# Reading a minibinder's interface with a DUF4258 protein

The starting design is a 74-residue helical minibinder that meets its target, a DUF4258 domain-containing protein from Methanobacteriaceae, mainly through its N-terminal loop, helix 1 and helix 4. All structures and binding outcomes here are computed, and none has been measured.

Target sequence: MWENRRDEFVDISEKELEKILVDVRDKEDIILTNHSIKKINERPLQLEWIYNSLIAKFPNYVEKQGLNLFKLHYEHPCKVFKDLIIIIAVGKKIIKVVTTYEQDIGRRG

Starting binder sequence: QSSYLNEIVRKAREGDERAFEELVEEVGEEGAREAYAEIMEVIRENPGDERVIMNKGAIIIKDYMYEANRAAAQ

Folding the sequences together gives this model.
């Protein structure tokens, strides 16, 4: 726990995270690691969905999962009744995508 | 944990005057009048569709906040 607060991480609230998200406007603000890209391709998902969501959309729900780790729930850009989930780690002036996946919004008939 | 921006939209939909006050704090009075009008149009165009209203409304607020941040930085 205390080691997770080394100089690279910021302990911020969900509201503070939202203000950071307001200013994310281009791909330079976002890191998608090679590992993350590999996972996206394997599922598969569309890289453009992740970029477009972070840059041009806003999450419906935000959940802090750790010191600088947040789970963001976006309306899926092209699948009705699904969410696009993006988990990010927030650093100094950068957002790092940790993982992403699709999730049903709880509809069962 | 509905987002803060979604909560502003929910308040506007419910007629809670705090929505406008919160918008003024975030984007200034002129921006707030414009954002509020756009949000109310989304509410009118999508009656009963809370999910669409919240998503589109939050995006409206986000875009106005970004412009306000840009103006302040210049």
């Amino acid at each position: 726990m205390w080691e997770n607060r080394r100089d690279e991480f910021v302990d911020i609230s969900e509201k503070e995270l939202e203000k950071i998200l307001v200013d994310v406007r281009d791909k330079e603000d976002i890191i998608l690691t090679n590992h993350s890209i590999k996972k996206i391709n394997e599922r598969p998902l569309q890289l453009e969905w992740i970029y477009n969501s972070l840059i041009a959309k806003f999450p419906n729900y935000v959940e802090k999962q750790g010191l600088n780790l947040f789970k963001l729930h976006y309306e899926h850009p092209c699948k009705v009744f699904k969410d696009l989930i993006i988990i990010i780690a927030v650093g100094k002036k950068i957002i790092k995508v940790v993982t992403t996946y699709e999730q049903d919004i709880g509809r069962r008939g | 944990q509905s987002s803060y921006l979604n909560e502003i939209v929910r308040k506007a939909r419910e007629g809670d005057e705090r929505a406008f006050e919160e918008l003024v704090e975030e984007v200034g009075e002129e921006g707030a009048r414009e954002a509020y009008a756009e949000i109310m149009e989304v509410i009118r165009e999508n009656p009963g569709d809370e999910r669409v209203i919240m998503n589109k409304g939050a995006i409206i607020i986000k875009d106005y906040m970004y412009e306000a941040n840009r103006a302040a930085a210049q």

The binder's first residues hydrogen-bond, backbone to backbone, with the target strand carrying Asn60 and Val62. Helix 1 meets target Lys15, Glu18 and Phe58, while helix 4 runs across target Phe58, Lys57, Val22 and Arg25. Every substitution is made in the binder, on the best design so far.

## Helix 4 and the N-terminal loop

Should we expect Ala58Met + Asp63Asn to boost binding? Prediction: no, expect a decline. Met58 keeps alanine's contact with target Phe58 and reaches target Asn60, while Asn63 reduces a salt bridge with target Arg25 to a hydrogen bond. The binder's N-terminal loop also loses contacts. Added bulk or lost charge could be responsible, and the starting design stays.

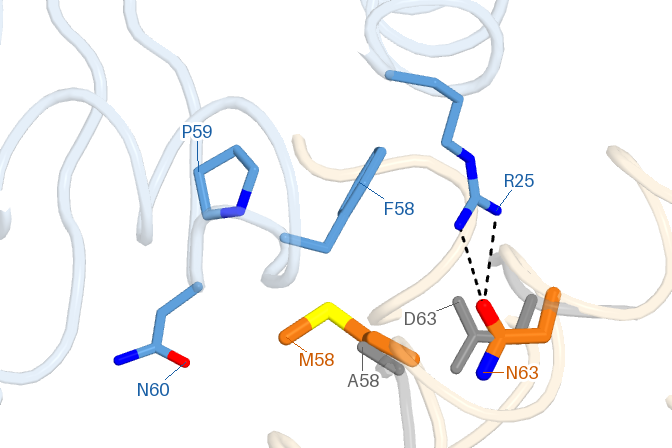
Ala58Met + Asp63Asn near target Arg25, Phe58 and Asn60, with old side chains gray, new ones orange and target residues blue. The close-ups each come from a single predicted structure, whose polar contacts are dashed; the text follows the consensus of the predictions, so the two can differ.

Can we check whether Ser2Ile + Asn55Ser gives the target a stronger partner? Prediction: yes, a stronger one. Ile2 rests on target Tyr61 as serine did, but offers more nonpolar surface. Ser55 hydrogen-bonds to target Glu75, which asparagine only leaned against. Either could help, and both are carried forward.

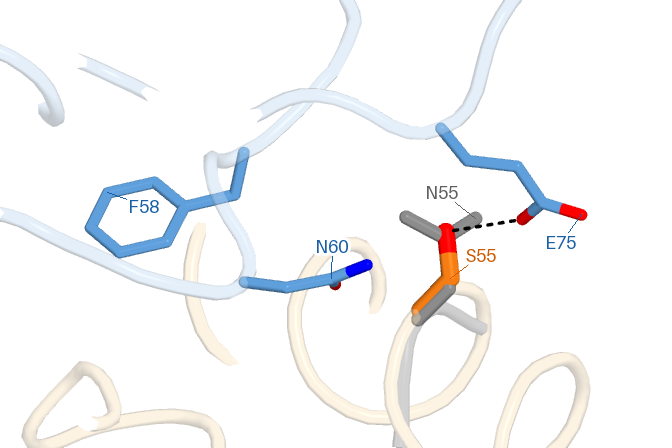
Asn55Ser with target Phe58, Asn60 and Glu75.

Does Ile59Leu make this a weaker binder? Prediction: yes, weaker. Both side chains lie against target Lys57, but binder Arg51 loses its salt bridge to target Asp83 and its contact with target Ile105. Leucine branches farther from the backbone and may seat helix 4 differently. Ile59 stays.

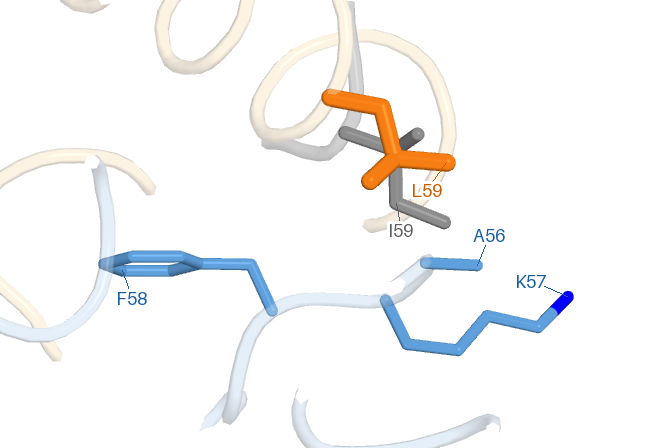
Ile59Leu with target Ala56, Lys57 and Phe58.

How does the Ile59Thr variant bind compared with the best design so far? Prediction: more weakly. Where isoleucine sits against target Lys57, threonine only grazes it and its neighbours. A hydroxyl is probably a poor match for lysine's hydrocarbon stem, and Ile59 again stays.

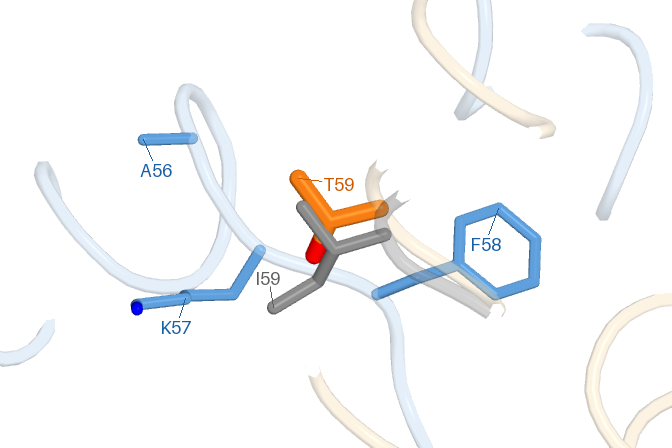
Ile59Thr with target Ala56, Lys57 and Phe58.

## The face from target Lys15 to Arg25

Does Tyr4Leu hurt or help binding? Prediction: it hurts badly. Tyr4 lies against target Lys15 and makes a backbone hydrogen bond to target Glu18. With leucine, no reliable bound arrangement emerges. A broad aromatic ring may cover the lysine in a way leucine cannot, so Tyr4 remains.

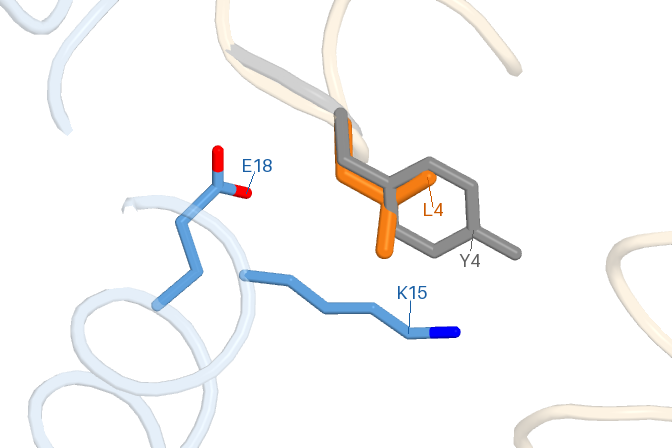
Tyr4Leu with target Lys15 and Glu18.

Is Glu26Lys + Met65Leu likely to harm binding? Prediction: yes, severely. Glu26, in helix 2, forms a salt bridge with target Lys19, whereas Lys26 puts a positive charge near target Lys15. Leu65 keeps methionine's contact with target Val22. The charge reversal is the natural suspect, though the pair cannot prove it, and neither is kept.

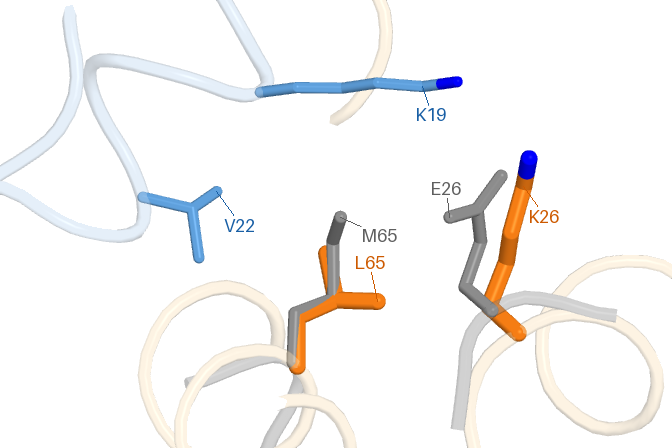
Glu26Lys + Met65Leu with target Lys19 and Val22.

Should we expect a boost from Asp63Tyr? Prediction: no, expect a steep decline. Tyrosine cannot reproduce aspartate's salt bridge with target Arg25, and the model finds no convincing complex. Both neutral replacements tried here appear in poorer variants, suggesting that the charge matters. Asp63 stays.

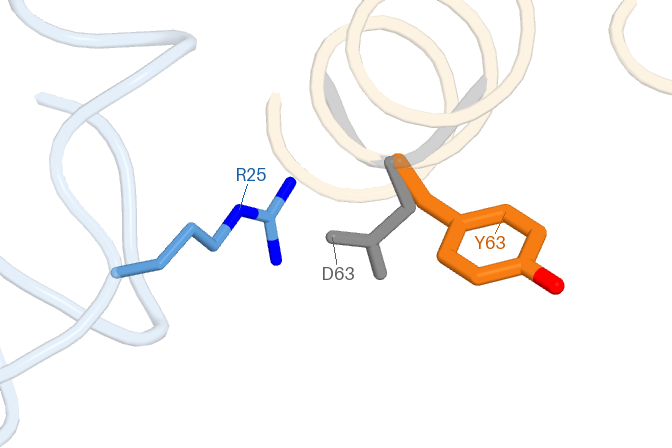
Asp63Tyr, overlaid on the earlier design's pose, with target Arg25.

Does Leu5Arg give the target a stronger partner? Prediction: no, a far weaker one. Leu5 nestles against target Phe58 while its backbone hydrogen-bonds to target Glu18. With arginine, the binder's placement becomes uncertain. A long, charged side chain probably suits this nonpolar spot poorly, even with a glutamate nearby. Leu5 remains.

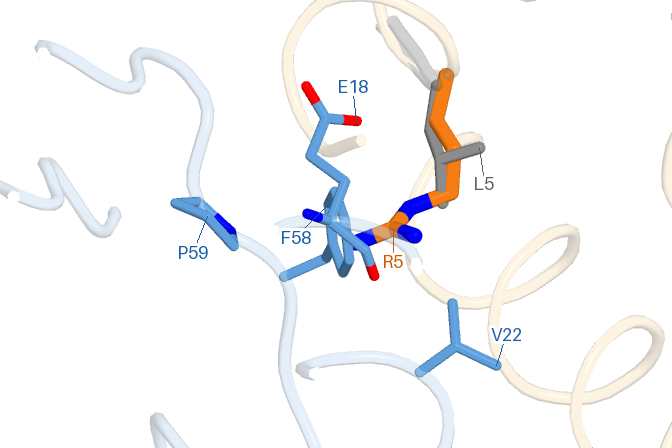
Leu5Arg, overlaid on the earlier design's pose, with target Glu18, Val22, Phe58 and Pro59.

Does Tyr66Glu weaken binding? Prediction: yes, greatly. Tyr66 lies against target Arg25, and although glutamate might seem a natural partner for arginine, the variant has no dependable docked position. The ring's flat surface may matter more than another negative charge, so Tyr66 stays.

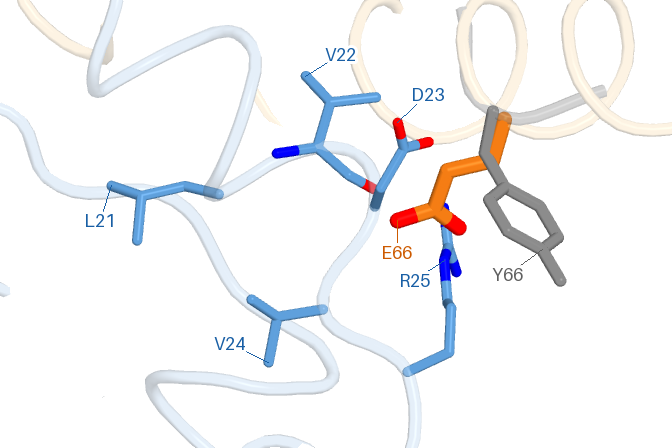
Tyr66Glu, overlaid on the earlier design's pose, with target Val22, Asp23 and Arg25.

How does Ser55Pro + Lys62Met compare with the best design so far? Prediction: it binds far more weakly. Ser55 hydrogen-bonds to target Glu75. Lys62 touches target Val22 and Phe58 and hydrogen-bonds to the backbone of target Ile55, despite lying near the positive target Arg25. Neither replacement can make those side-chain bonds, and proline may distort helix 4. No trustworthy complex emerges to separate the causes, and both are dropped.

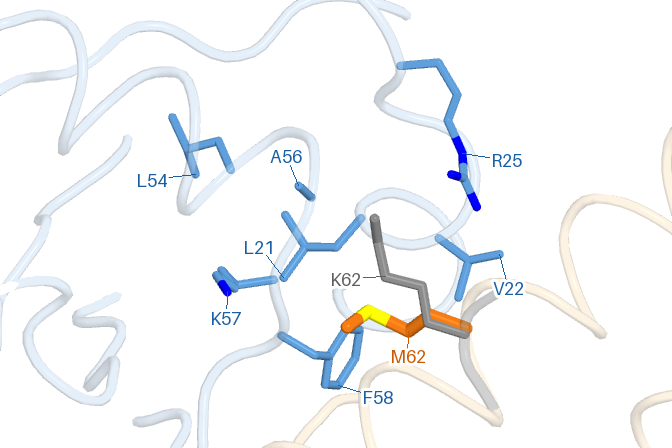
Lys62Met, overlaid on the earlier design's pose, with target Val22, Arg25, Lys57 and Phe58.

## The N-terminal loop and helix 1

Does Ile2Ser + Ser3Phe hurt or help? Prediction: it hurts badly. Position 2 loses its hold on target Tyr61. Phe3 touches a patch including target Leu17, Leu21, Phe58 and Val62, but gives up serine's hydrogen bonds to the backbone of target Pro59 and Asn60. The new packing apparently cannot repay these losses, and the pair is discarded.

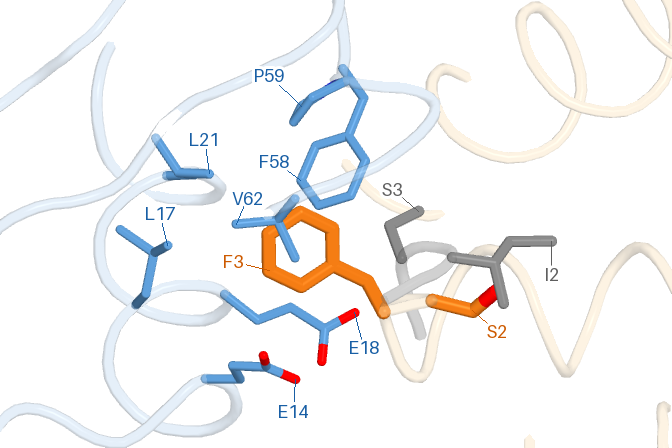
Ile2Ser + Ser3Phe with target Leu17, Leu21, Phe58, Pro59 and Val62.

Is Ser3Phe alone likely to be harmful? Prediction: yes, very harmful. Even with Ile2 present, the variant cannot be placed on the target with confidence. Little Ser3 probably lets the loop lie close to the target backbone in a way a bulky ring prevents, so it stays.

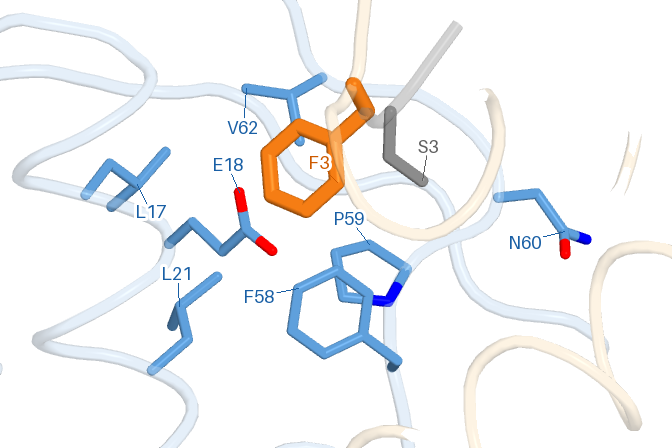
Ser3Phe with target Leu21, Phe58, Pro59 and Asn60.

Should we expect Asn6Arg to boost binding? Prediction: no, expect a decline. Arginine still hydrogen-bonds to target Asn60, but lacks asparagine's bond to that residue's backbone. Binder Leu5 also loses its bond to target Glu18, and binder Arg51 its salt bridge. The longer side chain may nudge the binder out of place, and Asn6 stays.

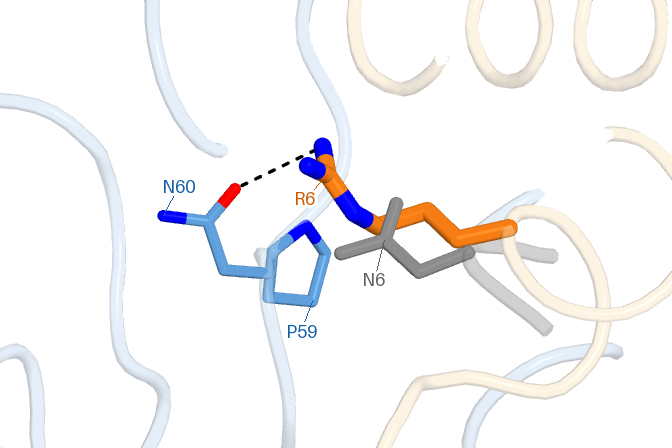
Asn6Arg with target Pro59 and Asn60.

Does Leu5Lys + Asn69Phe offer the target a stronger partner? Prediction: no, a much weaker one. The pair puts a charge where leucine met target Phe58 and removes the amide that hydrogen-bonded to target Asp23. The bound arrangement is unresolved. This echoes Leu5Arg, although Phe69 may share the blame, and neither is kept.

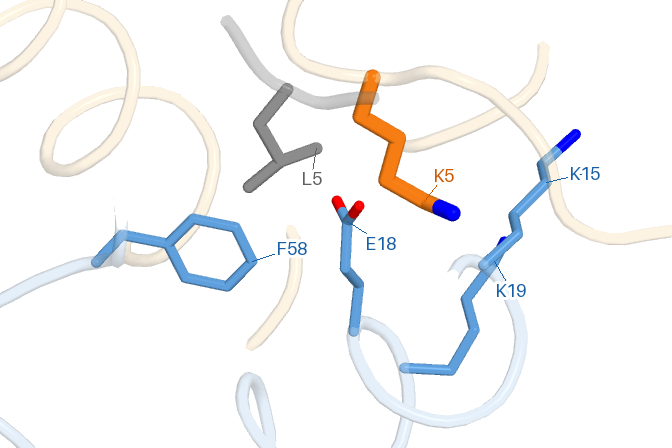
Leu5Lys, overlaid on the earlier design's pose, with target Lys15, Glu18, Lys19 and Phe58.

## Around target Lys57 to Asn60

Does Ile59Val make this a weaker binder? Prediction: no, a stronger one. Valine keeps the contact with target Lys57, and binder Lys62 gains a backbone hydrogen bond to target Arg25. Taken with leucine and threonine, this suggests a preference for a compact, nonpolar side chain branched close to the backbone. Val59 is carried forward.

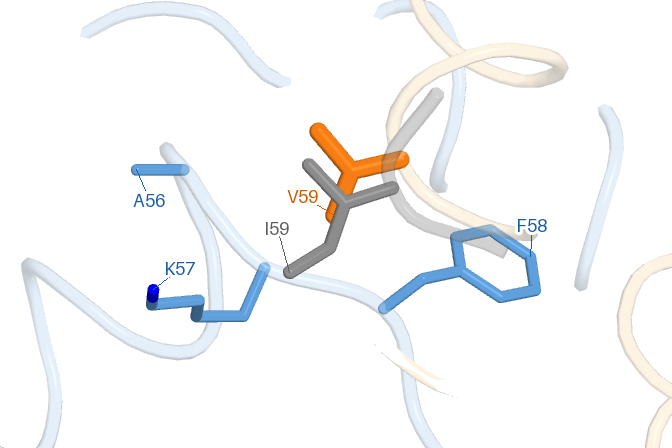
Ile59Val with target Ala56, Lys57 and Phe58.

How does Asn6Ser bind compared with the best design so far? Prediction: more tightly. Serine keeps a hydrogen bond to target Asn60. Like arginine, it gives up the bond to that residue's backbone, so that bond looks dispensable. Binder Met54 and the backbone of binder Ser55 now reach target Asn60, perhaps because serine leaves room, although binder Lys62 loses its new bond. Ser6 is kept.

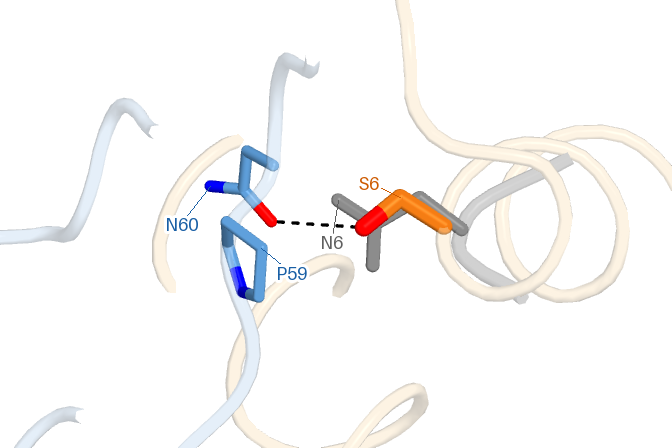
Asn6Ser with target Pro59 and Asn60.

## What this target wants from a binder

The best design overall carries Ser2Ile + Asn6Ser + Asn55Ser + Ile59Val. It is predicted to bind far better than the starting design, with a confidently modelled interface.

Final binder sequence: QISYLSEIVRKAREGDERAFEELVEEVGEEGAREAYAEIMEVIRENPGDERVIMSKGAVIIKDYMYEANRAAAQ

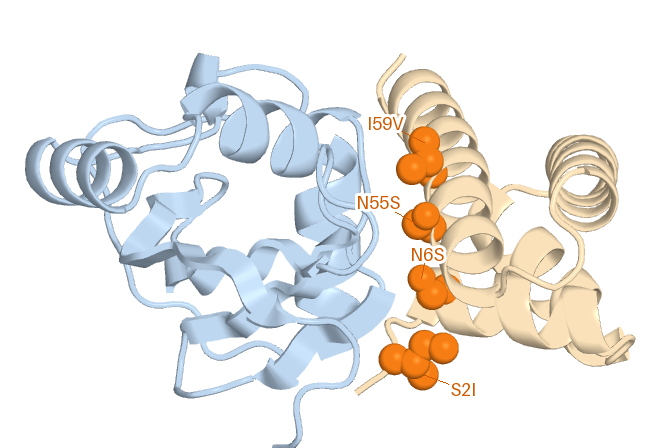
The final complex, with the target pale blue, the binder pale orange and side chains that differ from the start as orange spheres.

At the binder's N-terminal end, the predictions favor small polar residues at positions 3 and 6, close to target Pro59 and Asn60. They favor an aromatic ring at 4 against target Lys15 and a nonpolar leucine at 5 against target Phe58.

Along helix 4, they favor valine at 59 against target Lys57, with aspartate at 63 and tyrosine at 66 both engaging target Arg25. Ile2 and Ser55 are supported as a pair. Glu26, Ala58, Lys62, Met65 and Asn69 are sensible to retain, though each was changed only alongside another residue.

The predictions argue against bulk at binder positions 3 and 6, positive charge at 5 and probably 26, leucine or threonine at 59, and giving up the rings at 4 and 66 or the negative charge at 63.